Substitutions at the interface of a nanobody with a mycobacterial IPT/TIG domain

The starting design was a nanobody modelled against an IPT/TIG domain-containing protein from Mycobacterium, lying across a set of target strands and their neighbouring loops. Residues are numbered sequentially along each chain, without an antibody numbering scheme.

Target sequence: MANDAPDAPAPPPQPAPPAGPVITAVGGRVLITGAGFLPNHSVTVRITRAGDDIADYLTYTTDADGRLSATLPPTAVAETAQIAASDHRPDPHGDHGLLWSNTVTVADGA

Starting nanobody sequence: QVQLVESGGGLVQVGGSLRLSCVVSGSDIGLYVLGWYRQAPGKRREMVADIFPDGNALYAGSVKGRFTISRDNAKKTSYLQMNNVKPEDTGVYYCRLTPFDGYWGQGTQVTVSS

The nanobody's CDR2 covered the target's Thr44, Tyr57, His88, His96 and Leu98, while CDR3 ran alongside target residues Ala55 to Leu58. CDR1 reached the target's Tyr57 and Thr59, and framework residues Tyr37 and Arg45 rested against the target's Ile54. All structures and outcomes described here were predictions, with no affinity measurements behind them. Each variant was compared with the baseline, the best design up to that point.

The substitution F52W enlarged a CDR2 phenylalanine that lay against the target's Thr44, Tyr57, His88, Leu98 and Trp100. The variant underperformed in silico by a wide margin. It gave no reliable binding geometry, so its contacts could not be read, but the indole may have been too large for a site already enclosed by target side chains.

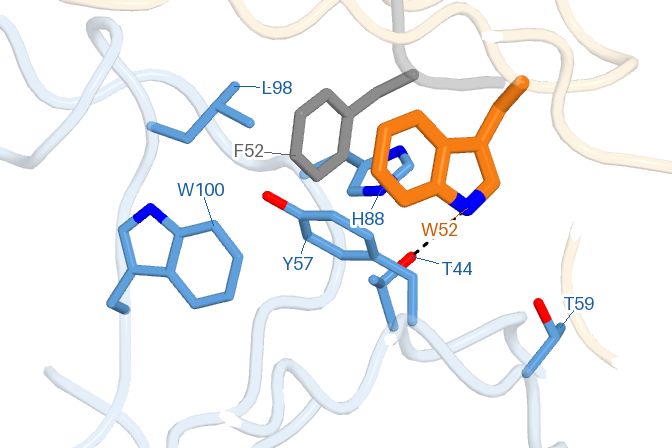
F52W beside target residues Thr44, Tyr57, His88, Leu98 and Trp100, with the old side chain in gray, the new one in orange and the target's residues in blue. Here and below, any dashes link polar atoms that lie close in one sampled model; some don't hold up in repeat predictions, and the text doesn't count them.

Further along CDR2, L58R replaced a leucine that touched the target's His96. This variant also fell far short of the baseline in silico, and the nanobody could not be placed with confidence. A long, charged side chain was probably a poor replacement for a compact hydrophobic contact.

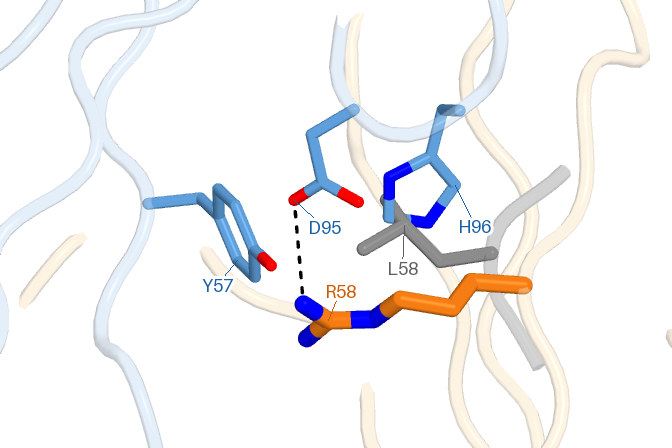
L58R with target residues Tyr57, Asp95 and His96.

In CDR1, Val33 rested on the target's Tyr57 and was changed to lysine by V33K. The result was severe underperformance in silico. No dependable model of the complex emerged; lysine may have crowded the tyrosine or brought a charge into a space that offered it no partner.

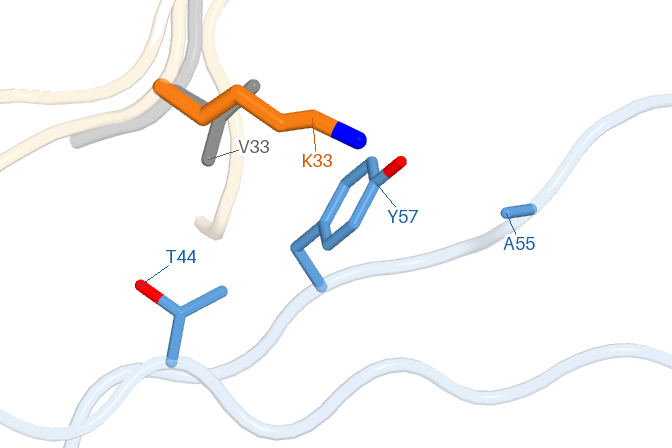
The V33K variant laid onto the earlier design's pose, with target residues Thr44, Ala55 and Tyr57.

F100Y added a hydroxyl to the CDR3 phenylalanine, which contacted the target's Asp56, Leu58, Thr75 and Ala76 and shared a backbone hydrogen bond with its Tyr57. The variant matched the baseline in silico and was not kept. The tyrosine lay against the target's Pro73, Thr75 and Ala76, giving up the strand contacts. Meanwhile, the nanobody's Arg44 gained a salt bridge to target Asp53, and its Trp104 met target Ile54. These gains and losses may have cancelled.

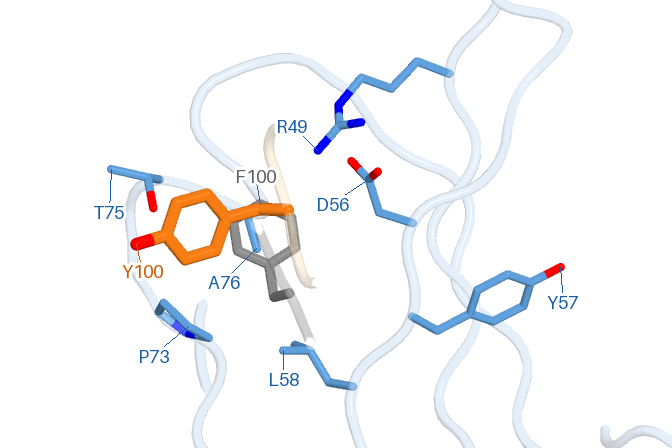
F100Y with target residues Asp56, Tyr57, Leu58, Pro73, Thr75 and Ala76.

L58Y put an aromatic ring in place of the nanobody leucine beside the target's His96. It plainly underperformed in silico. The binding geometry was uncertain, but together with the arginine result it suggested limited room for larger side chains here.

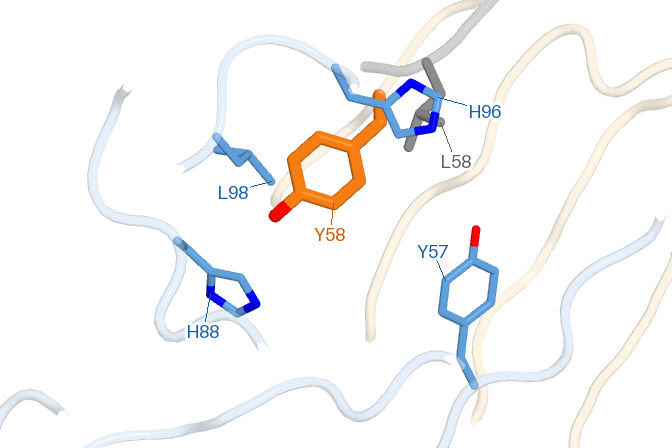
L58Y with target residues Tyr57, His88, His96 and Leu98.

The CDR2 residue Asn56, which touched the target's Leu98, became threonine in N56T. This variant outperformed the baseline in silico by a wide margin and replaced it. Thr56 contacted both His88 and Leu98 of the target, although the nanobody's Phe52 no longer reached that leucine. Threonine offers a methyl group and a hydroxyl on a short side chain, which plausibly suited a site that is part aliphatic and part polar. The Arg44 salt bridge and Trp104 contact also appeared, but they had accompanied F100Y without net benefit.

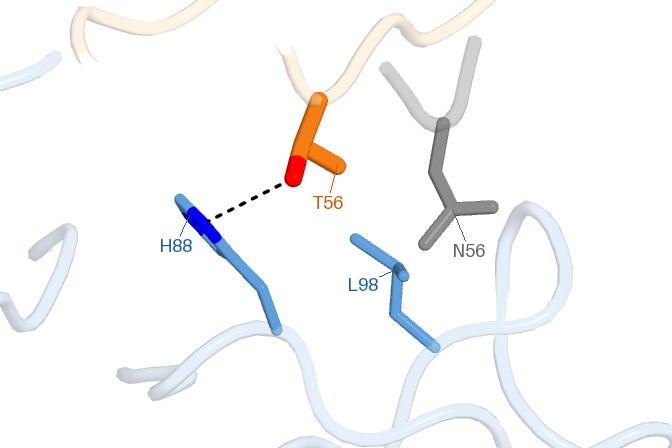
N56T with target residues His88 and Leu98.

On this new baseline, D54E lengthened a CDR2 aspartate that touched and hydrogen-bonded to the target's His88. Underperformance in silico followed. Glutamate kept both interactions, so the contacts did not explain the result, though a more flexible side chain may cost more to hold in place.

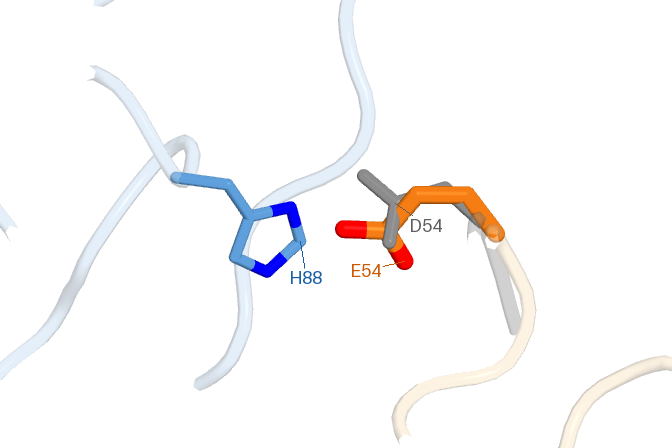
D54E with target residue His88.

L58I exchanged the nanobody's leucine, now lying against the target's His96 and Leu98, for its isomer. The variant outperformed the baseline in silico and was carried forward. Isoleucine retained the same partners, while the nanobody's Asp50 lost contact with target Tyr57. No added contact accounted for the gain; branching at the β-carbon may have improved the fit or steadied the local strand without adding bulk.

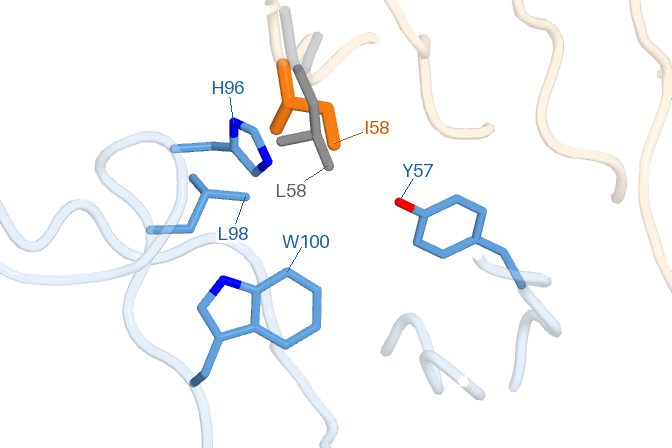
L58I with target residues Tyr57, His96, Leu98 and Trp100.

P53V replaced a CDR2 proline that by then sat against the target's Thr59. In silico, the variant outperformed its parent and became the baseline. Valine kept the Thr59 contact, the nanobody's Asp50 returned to target Tyr57, and its Asp54 reached target Ser42. In CDR3, Thr98 lost target Tyr57, and Phe100 lost target Arg49 and Asp56. Removing the proline ring may have let CDR2 settle while preserving a small nonpolar contact.

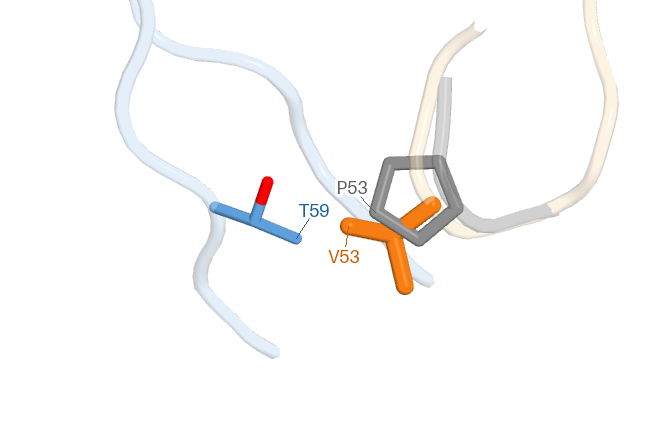
P53V with target residue Thr59.

The nanobody's Thr56 now hydrogen-bonded to the target's His88 as well as touching His88 and Leu98, and T56L changed it to leucine. This underperformed in silico. Leucine touched both residues but could not form the hydrogen bond, and the nanobody's Asp50, Asp54 and Ile58 each gave up a contact. Threonine's small size and hydroxyl therefore seemed more useful than extra hydrophobic surface.

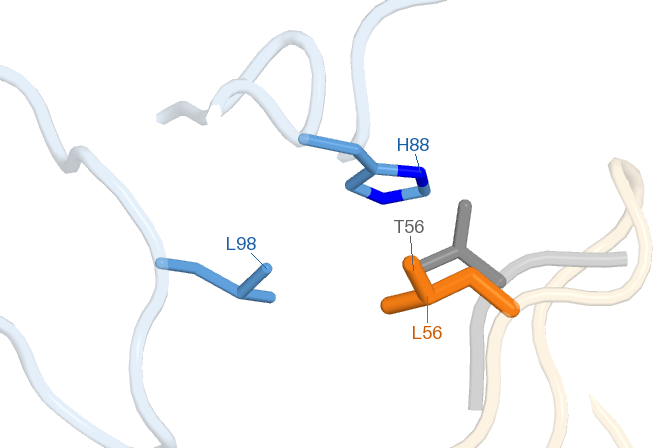
T56L with target residues His88 and Leu98.

In CDR3, D101L removed a negative charge lying close to the target's Asp56. The variant performed on a par with the baseline in silico and was set aside. Leucine only grazed that aspartate; the nanobody's Phe100 gained target Pro73, while its Thr56 lost the hydrogen bond to target His88. Any repulsion between the aspartates was probably weak, or its relief was offset.

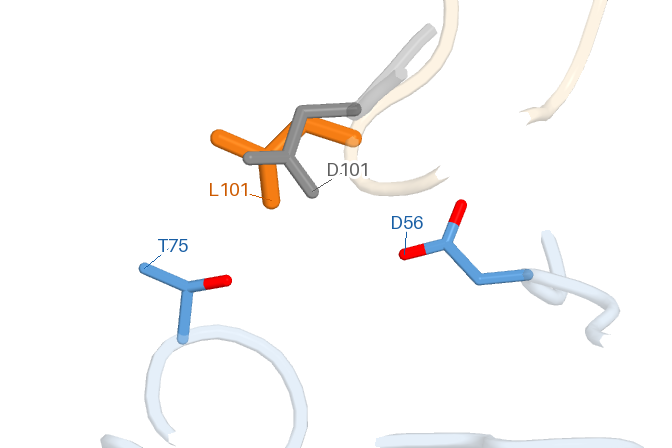
D101L with target residues Asp56 and Thr75.

F52L took the aromatic ring from the nanobody residue seated against the target's Thr44, Tyr57 and His88. The variant underperformed heavily in silico. Leucine still reached Thr44 and His88 but not Tyr57. Among other shifts, the nanobody's Asp50 gained a hydrogen bond to that tyrosine, and its Thr56 lost the one to His88. Since larger and smaller replacements both fared badly, the site appeared to favor the size and flat shape of a phenyl ring.

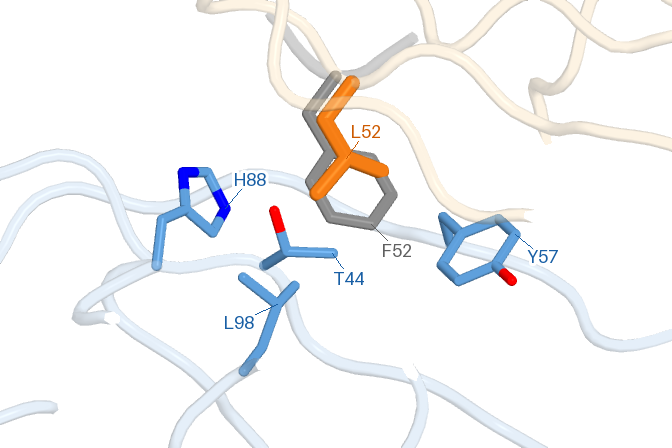
F52L with target residues Thr44, Tyr57, His88 and Leu98.

R96S shortened a CDR3 arginine that formed a salt bridge with the target's Asp56 and a hydrogen bond to the backbone of its Ala55. Performance in silico was essentially unchanged, and the baseline stood. Serine made no persistent target contact, and the nanobody's Arg44 salt bridge and Thr56 hydrogen bond were also lost, while its Phe52, Asp54 and Pro99 gained packing contacts. That packing may have compensated, or the arginine's interactions may have contributed little once the cost of shedding water was paid.

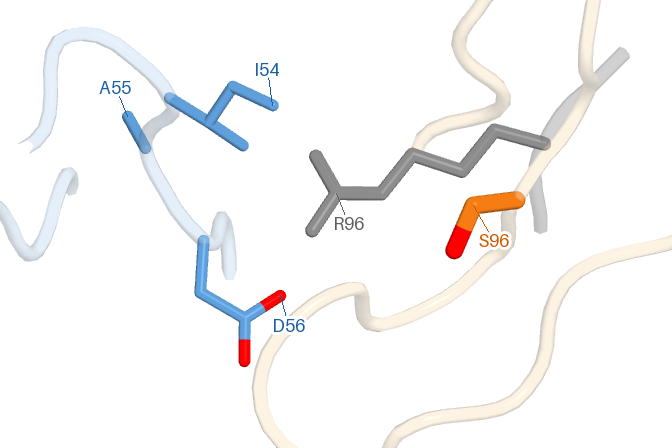
R96S with target residues Ile54, Ala55 and Asp56.

V53H introduced histidine where the nanobody's valine touched the target's Thr59. It underperformed the baseline in silico. Histidine hydrogen-bonded to target Ser42 instead, and the nanobody's Phe100 gained target Leu58 and Ala76, but Asp50 and Asp54 lost the contacts that had arrived with valine. The bulkier, polar ring probably disturbed CDR2 more than its hydrogen bond repaid.

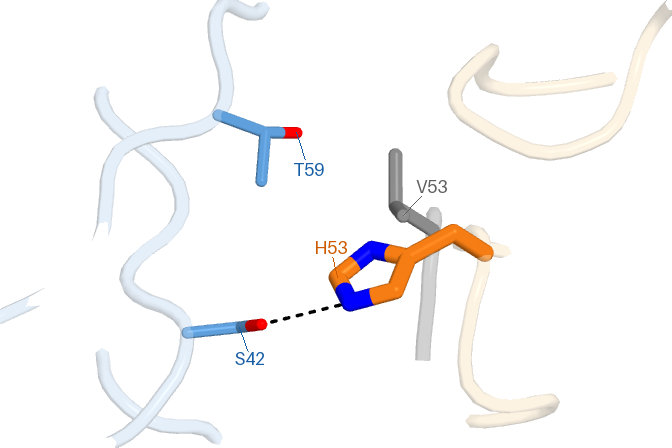
V53H with target residues Ser42 and Thr59.

D50G removed the CDR2 side chain that rested on the target's Tyr57. In silico, this variant too underperformed. Glycine made no lasting target contact, and although the nanobody's Ile58 now reached Tyr57, it lost target Leu98. The nanobody's Asp54 and Thr56 also lost interactions, and its Arg96 came near the like charge of target Arg49. Aspartate may have both supported the tyrosine and helped keep CDR2 in position.

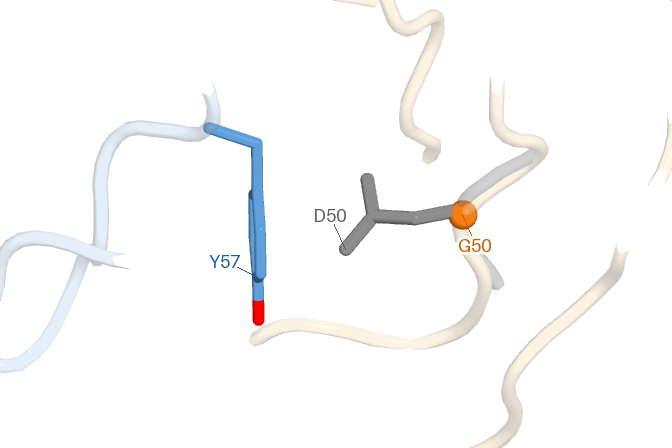
D50G with target residue Tyr57.

G30S added a small side chain at a CDR1 position with no sustained target contact. The variant was level with the baseline in silico and was not adopted. Serine likewise stayed clear of the target, which probably explained the lack of effect.

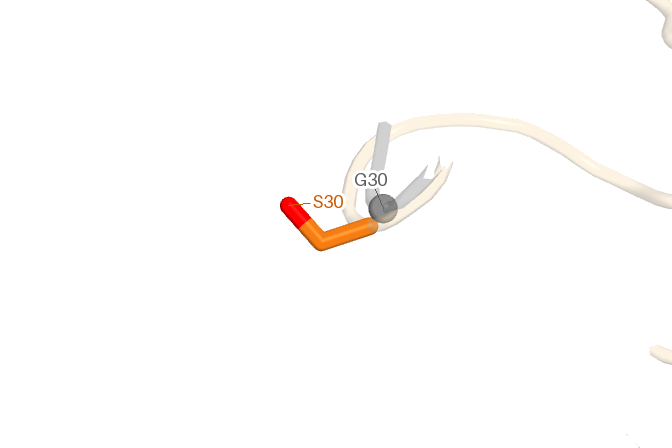
G30S, with no target residue close enough to be drawn.

The best design overall carried P53V/N56T/L58I, all in CDR2. It far outperformed the starting design in silico, and its interface was modelled with confidence.

Final nanobody sequence: QVQLVESGGGLVQVGGSLRLSCVVSGSDIGLYVLGWYRQAPGKRREMVADIFVDGTAIYAGSVKGRFTISRDNAKKTSYLQMNNVKPEDTGVYYCRLTPFDGYWGQGTQVTVSS

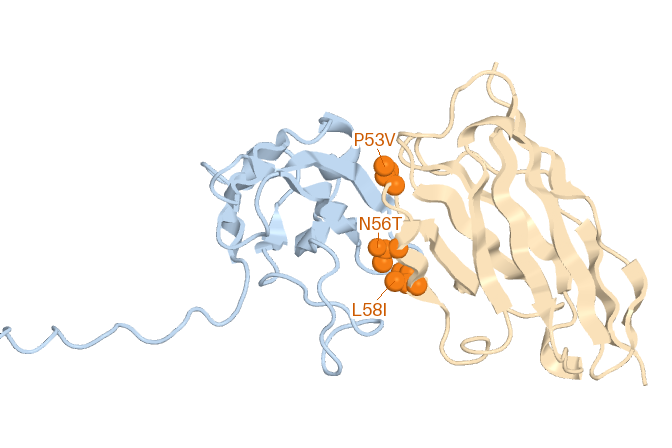
The whole final complex, with the target in pale blue, the nanobody in pale orange and the side chains that differ from the start as orange spheres.

For this target, the predictions favored a closely fitted CDR2 over the surface formed by the target's Thr44, Tyr57, His88, His96 and Leu98. On the nanobody, they favored phenylalanine at position 52, with Val33 and Asp50 also meeting target Tyr57, and a short acidic side chain at 54 beside target His88. Compact, β-branched residues did best around these: valine at 53 against target Thr59, threonine at 56 between target His88 and Leu98, and isoleucine at 58 against target His96 and Leu98. Framework contacts with the target's Asp53 and Ile54 were present but never tested directly, while the substitutions tried at nanobody positions 30, 96, 100 and 101 made little difference. The predictions disfavored long, positively charged side chains at 33 and 58, added bulk at 52, 53, 54, 56 and 58, and loss of the ring at 52 or the side chain at 50.